Designing a minibinder against a Paenibacillus STAS/SEC14 protein

The surface this binder covers lies on a STAS/SEC14 domain-containing protein from Paenibacillus. It combines loops bearing aromatic side chains with a helix that offers methionine, isoleucine, leucine and arginine. The binder, 74 residues long, meets it mainly through its first helix and fourth strand.

Target sequence, possibly one domain of the protein: MILFDSKHGEVAWDEELKAVIIEWKGFAYGEEFQLIMLKGIEWIKKMKSNRLLMDARKGSAIKPDDQEWIARHFVQRAYGNGLRHFAMVLPQSMIAKLSLDRAVNQLGVLPYQLVNFSDMKEARHWVAETPAVAKAN

Starting binder: SSEEEHENLSYAFEALDELLQEIVKNNSLTGTKEVKIKTPSGKIYRAVFIPEDGIITVYLYDEEDEEVLLVIDN

Computed backbone of the complex, before any changes:
């Protein structure tokens, strides 16, 4: 189910995985980048999921200001919205991979699990095996 | 203009990716190297490759205002 779509990326719900999926279509920055990221965790909360799969295979570099925004704003909001298991399918571009590595290295200890994959099949398999959302108390 | 900026940066990152892949493949970087990337619209960026202790640091700059658009390490 497509939840949000733009020329830079798509946010979808995968009913089989019970996961939100972000697919990057190319380079995005600033408000357009941040909007896609925020839509992803908005739907994590709305669908009461704890699983995010980010398909960055067609993704591009992350500008320094967006790396800072991820560290300052995204991480804690994602956790607060219920994110616990984050699968990243790495970009094919060397520049994009190194940019992502730099962004992640700036974050320190994360409040959720982040695991990198080079293959969508492996990422989907891993997500399917993560602990299910606990029932509300 | 933001569509043009997006297209220019996409082009520049793709070009930068090809340049870095070639440098790494050939093991050809012995000192600081600077390359200008000109987009189809005529926008110019400056890429700087800095080797230090087996690591290549790469910067991408907007030539007009010297804004740092990317910093990475290989």
């Amino acid at each position: 189910m497509i939840l949000f779509d733009s020329k830079h990326g798509e946010v979808a719900w995968d009913e089989e995985l019970k996961a939100v999926i972000i697919e990057w279509k190319g380079f995005a920055y600033g408000e357009e980048f941040q909007l896609i990221m925020l839509k992803g965790i908005e739907w994590i909360k709305k669908m009461k999921s704890n699983r995010l799969l980010m398909d960055a295979r067609k993704g591009s570099a992350i500008k320094p200001d967006d790396q800072e925004w991820i560290a300052r704003h995204f991480v804690q909001r994602a956790y607060g919205n219920g994110l616990r298991h984050f699968a990243m399918v790495l970009p094919q571009s060397m520049i994009a991979k190194l940019s992502l590595d730099r962004a992640v290295n700036q974050l320190g200890v994360l409040p959720y699990q982040l695991v990198n994959f080079s293959d969508m099949k492996e990422a989907r398999h891993w997500v399917a095996e993560t602990p299910a959302v606990a029932k509300a108390n | 203009s933001s569509e043009e900026e997006h297209e220019n940066l996409s082009y520049a990152f793709e070009a930068l990716d090809e340049l870095l892949q070639e440098i790494v493949k050939n093991n050809s970087l012995t000192g600081t190297k600077e390359v200008k990337i000109k987009t189809p619209s005529g926008k110019i960026y400056r890429a700087v490759f800095i080797p230090e202790d087996g690591i290549i640091t790469v910067y991408l700059y907007d030539e007009e205002d010297e804004e740092v658009l990317l910093v990475i390490d290989n």

On the binder's helix, His6, Leu9 and Phe13 gather around target Phe27, while Leu16, Asp17 and Leu20 meet the target's Ser93 to Ile95 stretch. The binder's strand reaches target Ala61, Ile95, Leu98, Ser99 and Arg102.

All structures here are computed, and so is every verdict on whether binding rises, falls or holds; nothing is measured. Each candidate adds mutations to the incumbent, the best binder so far, and is compared with it.

Is the D73Q+N74F candidate predicted to bind more strongly than the incumbent, or more weakly?

Result: Neither; it scores about the same. At the end of the binder's strand, Asp73 forms a salt bridge with target Arg102, which neutral Gln73 gives up. Phe74 keeps the contact Asn74 has with target Leu98 and adds Met94. Extra nonpolar contact may offset the lost charge pair, or both may matter little. The starting design remains the incumbent.

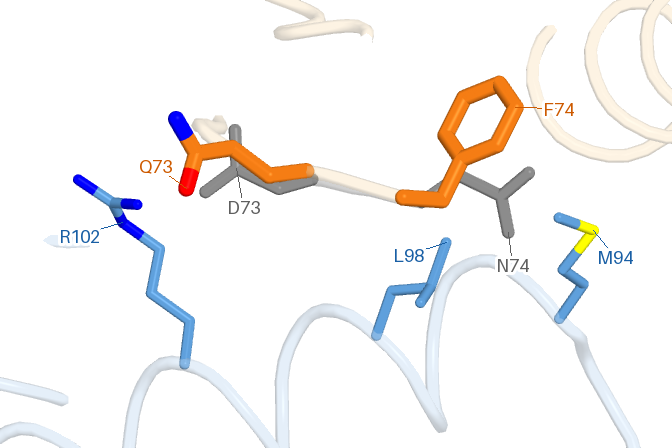
D73Q and N74F near target Met94, Leu98 and Arg102, with old side chains gray, new ones orange and target residues blue. Throughout, dashed lines are the polar contacts of just the one model drawn; the discussion ignores those that don't recur across predictions.

Does L16Y+I72L cost us any predicted binding?

Result: Yes, a great deal. On the binder's helix, Tyr16 meets target Ile95 as leucine does. On the strand, Ile72 lies against target Ile95, Leu98 and Ser99, whereas Leu72 only grazes Leu98, and binder Asp73 loses its salt bridge. Poorer nonpolar packing is a plausible cause, but the two mutations cannot be separated. The pair is dropped.

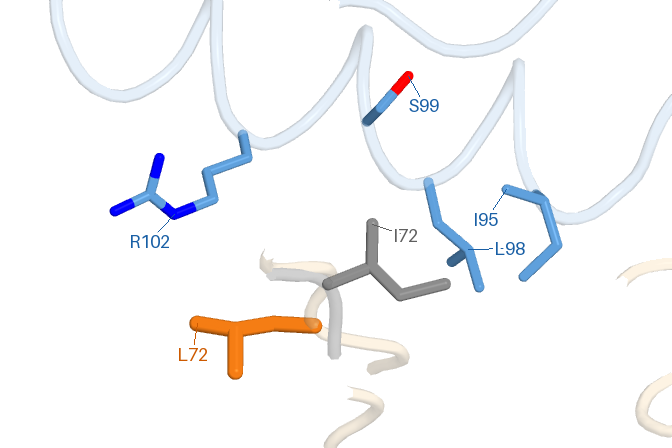
I72L with target Ile95, Leu98, Ser99 and Arg102.

Would you expect L16I+L69A to loosen the binder's hold?

Result: Yes, the predicted hold is far looser. The candidate has no reliable docked arrangement, so its contacts are unknown. In the incumbent, Leu16 rests on target Ile95 and the strand's Leu69 only brushes target Lys63 and Pro64. Isoleucine suits a helix less well, and alanine may leave a gap within the binder; either could contribute. Neither is kept.

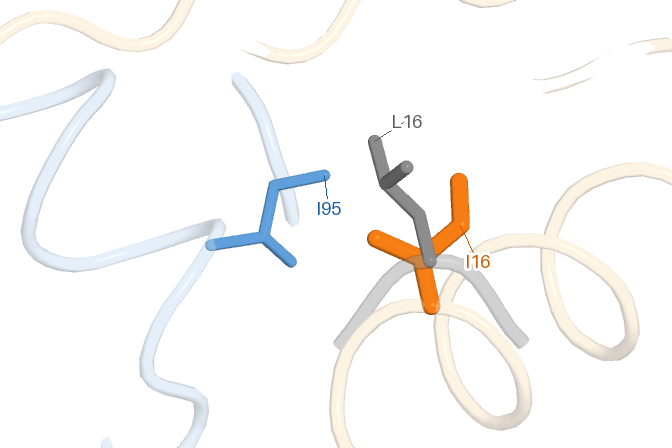
L16I beside target Ile95.

Does L20I hurt or help predicted binding?

Result: It hurts. Both leucine and isoleucine at this helix position touch target Met94 and Ile95, so the contacts do not explain the loss. Isoleucine branches closer to the backbone, which may strain the helix or worsen the fit. Leu20 stays.

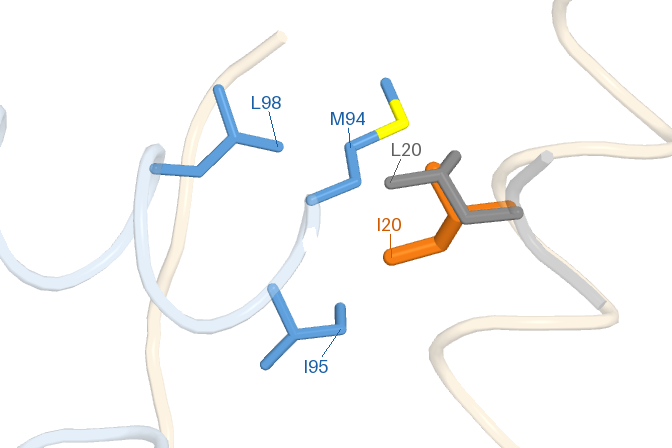
L20I with target Met94, Ile95 and Leu98.

Which better describes H6N+L20W in the model: a stronger binder than the incumbent, or a weaker one?

Result: A weaker one. Binder His6 hydrogen-bonds to target His8 and the Phe27 backbone, and nestles against both residues. The smaller Asn6 retains only the backbone bond. Farther along the helix, bulky Trp20 keeps target Ile95 but trades Met94 for Leu98, and binder Gln21 also leaves Met94. Either end could account for the decline, and both mutations are discarded.

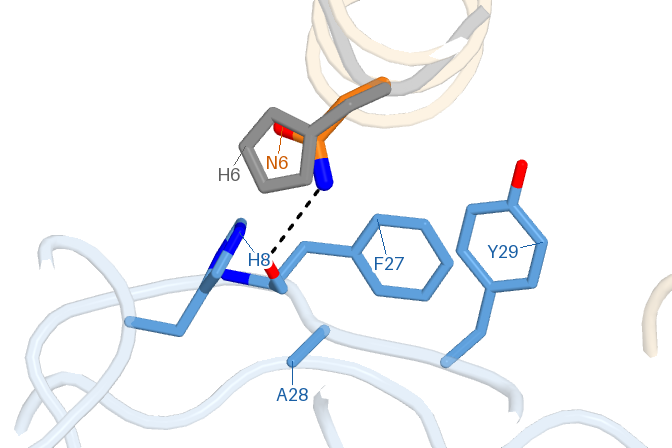
H6N among target His8, Phe27, Ala28 and Tyr29.

Is there a cost in computed binding for L16Y+Q21W?

Result: Yes, binding is lost. Binder Tyr16 now scarcely reaches target Ile95, while Trp21 simply takes over the contact of Gln21 with target Met94. Binder His6 loses its bond to the target's Phe27 backbone, suggesting that the larger rings shift the helix. Both Tyr16 candidates have fared poorly, though neither tests it alone. The incumbent stands.

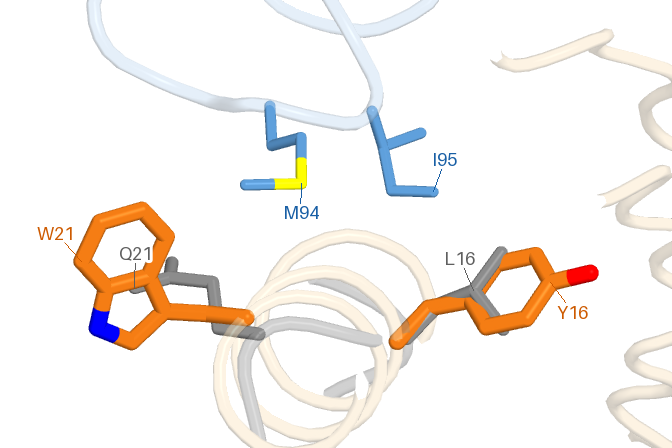
L16Y and Q21W near target Met94 and Ile95.

Should D17Y loosen the modelled hold on the target?

Result: Yes, it loosens greatly, and no dependable complex emerges. Binder Asp17 hydrogen-bonds to target Ser93 and to the backbone of Met94 and Ile95, where a target helix begins. Exposed backbone NH groups at a helix start welcome a compact, negatively charged acceptor, a role tyrosine probably cannot fill. Asp17 is retained.

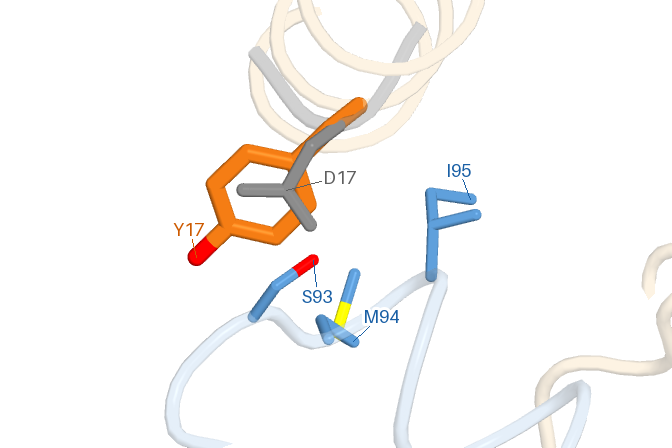
D17Y at target Ser93, Met94 and Ile95.

Is predicted binding helped or hurt by D17M?

Result: Hurt, and badly. Again the model cannot place the binder with confidence. Methionine is slimmer and more flexible than tyrosine, but also lacks the carboxylate that engages the target's Ser93 and neighboring backbone. That points to lost hydrogen bonding rather than ring bulk alone. The incumbent is unchanged.

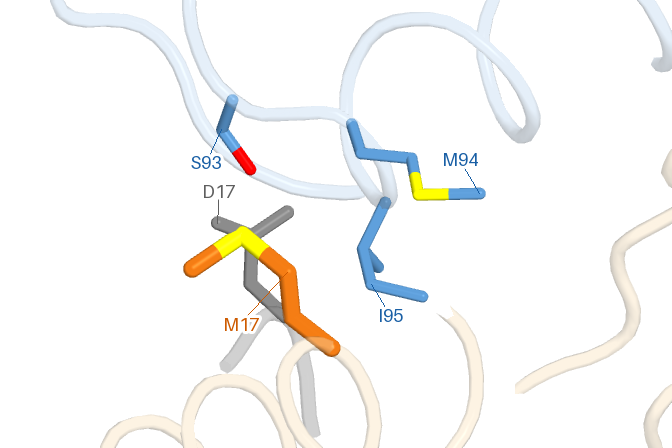
D17M at target Ser93, Met94 and Ile95.

Does Y45F+L69I make a stronger or a weaker predicted binder?

Result: A stronger one. Position 45, on the binder's second strand, has no lasting contact with the target as either residue, and Ile69 skims target Lys63 and Pro64 just as leucine does. Binder Leu9 gains contact with target Tyr29. These contacts explain little; the benefit may be internal, since isoleucine favors strands and phenylalanine is easier to bury than tyrosine. Both mutations enter the incumbent.

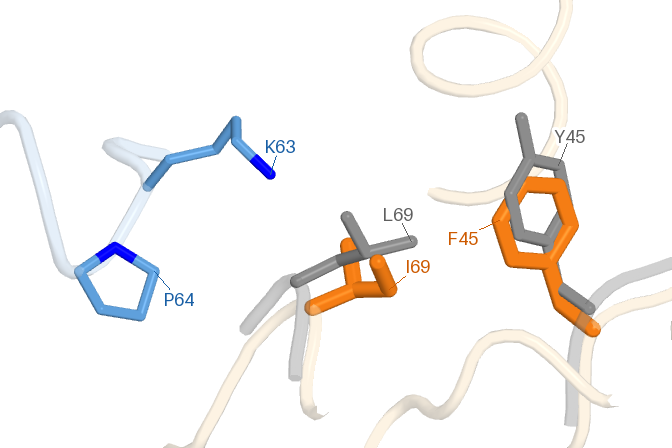
Y45F and L69I, shown with target Lys63 and Pro64.

Does E67L+I72L sacrifice any predicted binding?

Result: No, it gains binding. Binder position 67, in a loop, stays essentially clear of the target. Position 72 exchanges target Ile95, Leu98 and Ser99 for Arg102, whose long side chain offers a nonpolar stem. The strand's backbone hydrogen bond to Arg102 passes from binder Val71 to Leu70, and the Asp73 salt bridge disappears, so the strand seems to reseat. I72L also appeared in a far weaker candidate, which suggests that context matters. Neither mutation earns credit alone, and both are carried forward.

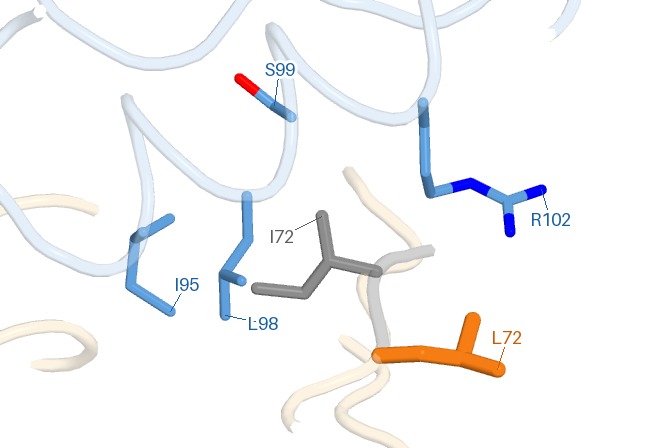
I72L with target Ile95, Leu98, Ser99 and Arg102.

Would you expect D17N+D73F to slacken the binder's grip?

Result: Yes, the computed grip loosens. Binder Asn17 preserves the hydrogen bonds to target Ser93 and the Met94 and Ile95 backbone, but lacks the charge and sits less snugly. Phe73 adds target Met94 to the Leu98 contact that Asp73 now makes, while binder Leu70, Val71 and Leu72 each lose an interaction with target Arg102. The neutral amide or the disturbed strand could be responsible. Neither mutation is adopted.

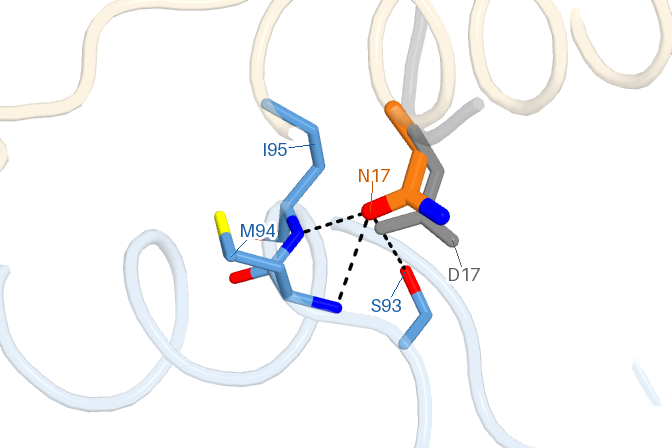
D17N at target Ser93, Met94 and Ile95.

Does L9Y+V24I help or hurt in the prediction?

Result: It hurts. On the binder's helix, Tyr9 keeps the leucine's partners, target Phe27 and Tyr29, and Ile24 reaches target Met94 more fully than valine. Between them, however, Asp17 loses target Ser93 and Leu20 loses target Ile95. Binder Glu66 pairs with target Lys63 but also nears the like-charged Asp65. Added bulk may lever the helix from its seat. The incumbent stays.

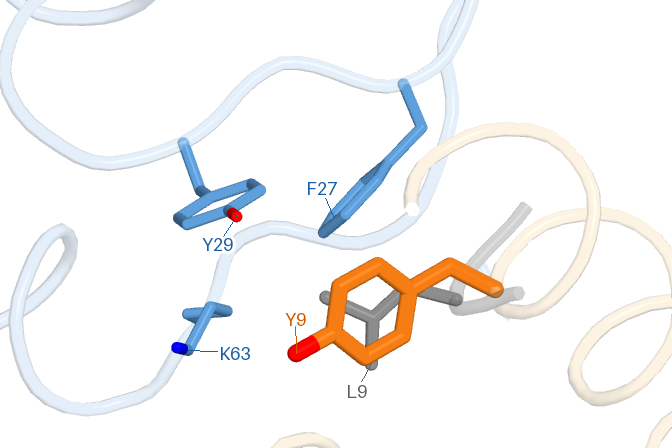
L9Y, shown with target Phe27, Tyr29 and Lys63.

Is L72S expected to be a stronger binder than the incumbent, or a weaker one?

Result: A much weaker one. Binder Leu72 leans on target Arg102, whereas small, polar Ser72 makes only a glancing contact with target Leu98. Neighboring Val71 loses Arg102 too. This single mutation suggests that the strand needs a sizable nonpolar side chain here, so Leu72 is kept.

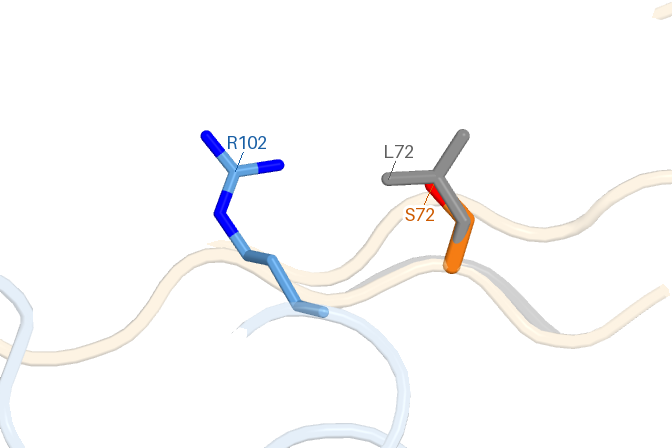
L72S beside target Arg102.

Does Q21M+V68D cost anything in modelled binding?

Result: Yes, the loss is large. Binder Met21 touches target Met94 as glutamine does, and Asp68, like valine, hardly meets target Lys63 and Pro64. Along the strand, Ile69 leaves target Ala61 and Leu70 lets go of target Arg102, although Leu72 gains target Leu98. Aspartate is a poor strand former and may unsettle this edge, but it is not tested alone. The pair is set aside.

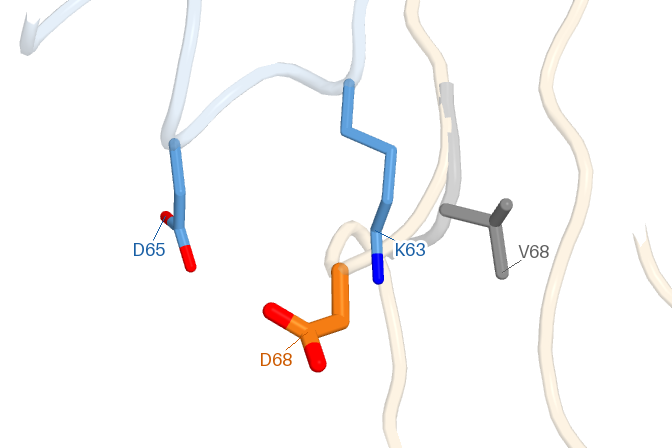
V68D near target Lys63 and Asp65, with the old binder overlaid on the new pose.

Should we expect a looser hold from D17E+L70F?

Result: Yes, a far looser one is predicted. Binder Glu17 reproduces the aspartate's contacts with target Ser93, Met94 and Ile95. Phe70 still touches target Arg102 but loses the backbone hydrogen bond, and binder Val71 loses that arginine as well. The ring may displace the strand, or the longer acid may fit with strain; the pairing leaves this open. Both are rejected.

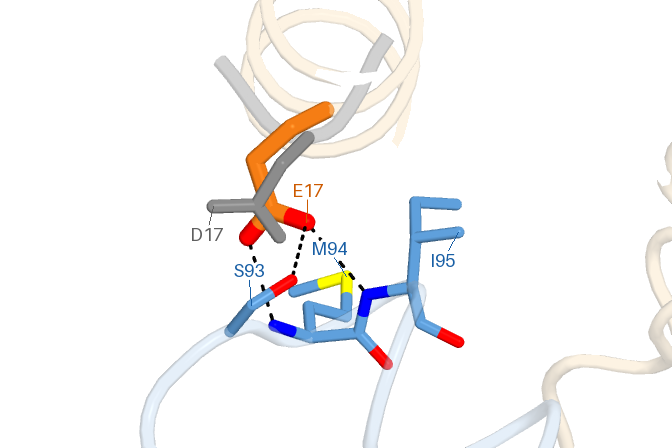
D17E at target Ser93, Met94 and Ile95.

Does S2P hurt or help the binder's predicted binding?

Result: It helps. Neither serine nor proline at the start of the binder's helix stays in touch with the target, and the only contact change is that binder Ile69 leaves target Ala61. The contacts do not explain the gain, though proline often suits a helix's first turn and may steady it. S2P joins the incumbent.

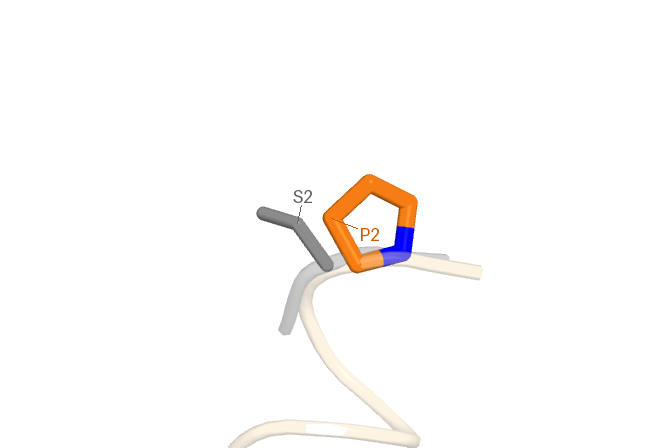
S2P, with no target residue near enough to be drawn.

The best design overall carries S2P+Y45F+E67L+L69I+I72L. It is predicted to bind far better than the start, with a confidently modelled interface.

Final binder: SPEEEHENLSYAFEALDELLQEIVKNNSLTGTKEVKIKTPSGKIFRAVFIPEDGIITVYLYDEEDELVILVLDN

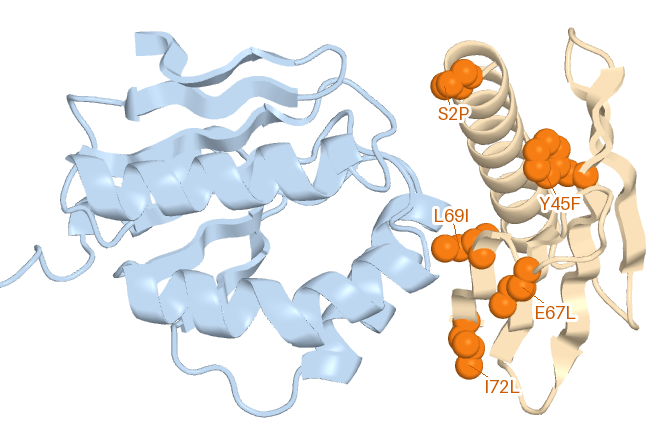
The final complex, with the target pale blue, the binder pale orange and the side chains that differ from the start as orange spheres.

What does this target want? The predictions favor a small, charged acceptor, Asp17, facing target Ser93 and the Met94 and Ile95 backbone, flanked by binder Leu16 and Leu20 on the nonpolar side chains there. Around target Phe27, they retain binder His6, with its ring and backbone bond, alongside nonpolar Leu9 and Phe13, though Phe13 is never varied. On the strand, they favor aliphatic Leu70, Val71 and Leu72 against target Arg102, with Val71 also covering target Leu98 and Ser99 and Leu70 supplying a backbone hydrogen bond. A salt bridge to that arginine appears dispensable.

The predictions disfavor tyrosine or methionine at binder position 17, isoleucine at 20 and serine at 72. Larger aromatics along the contact helix also look unpromising, although that evidence comes from paired mutations. Positions with little or no target contact deserve attention too, since most of the retained mutations lie there.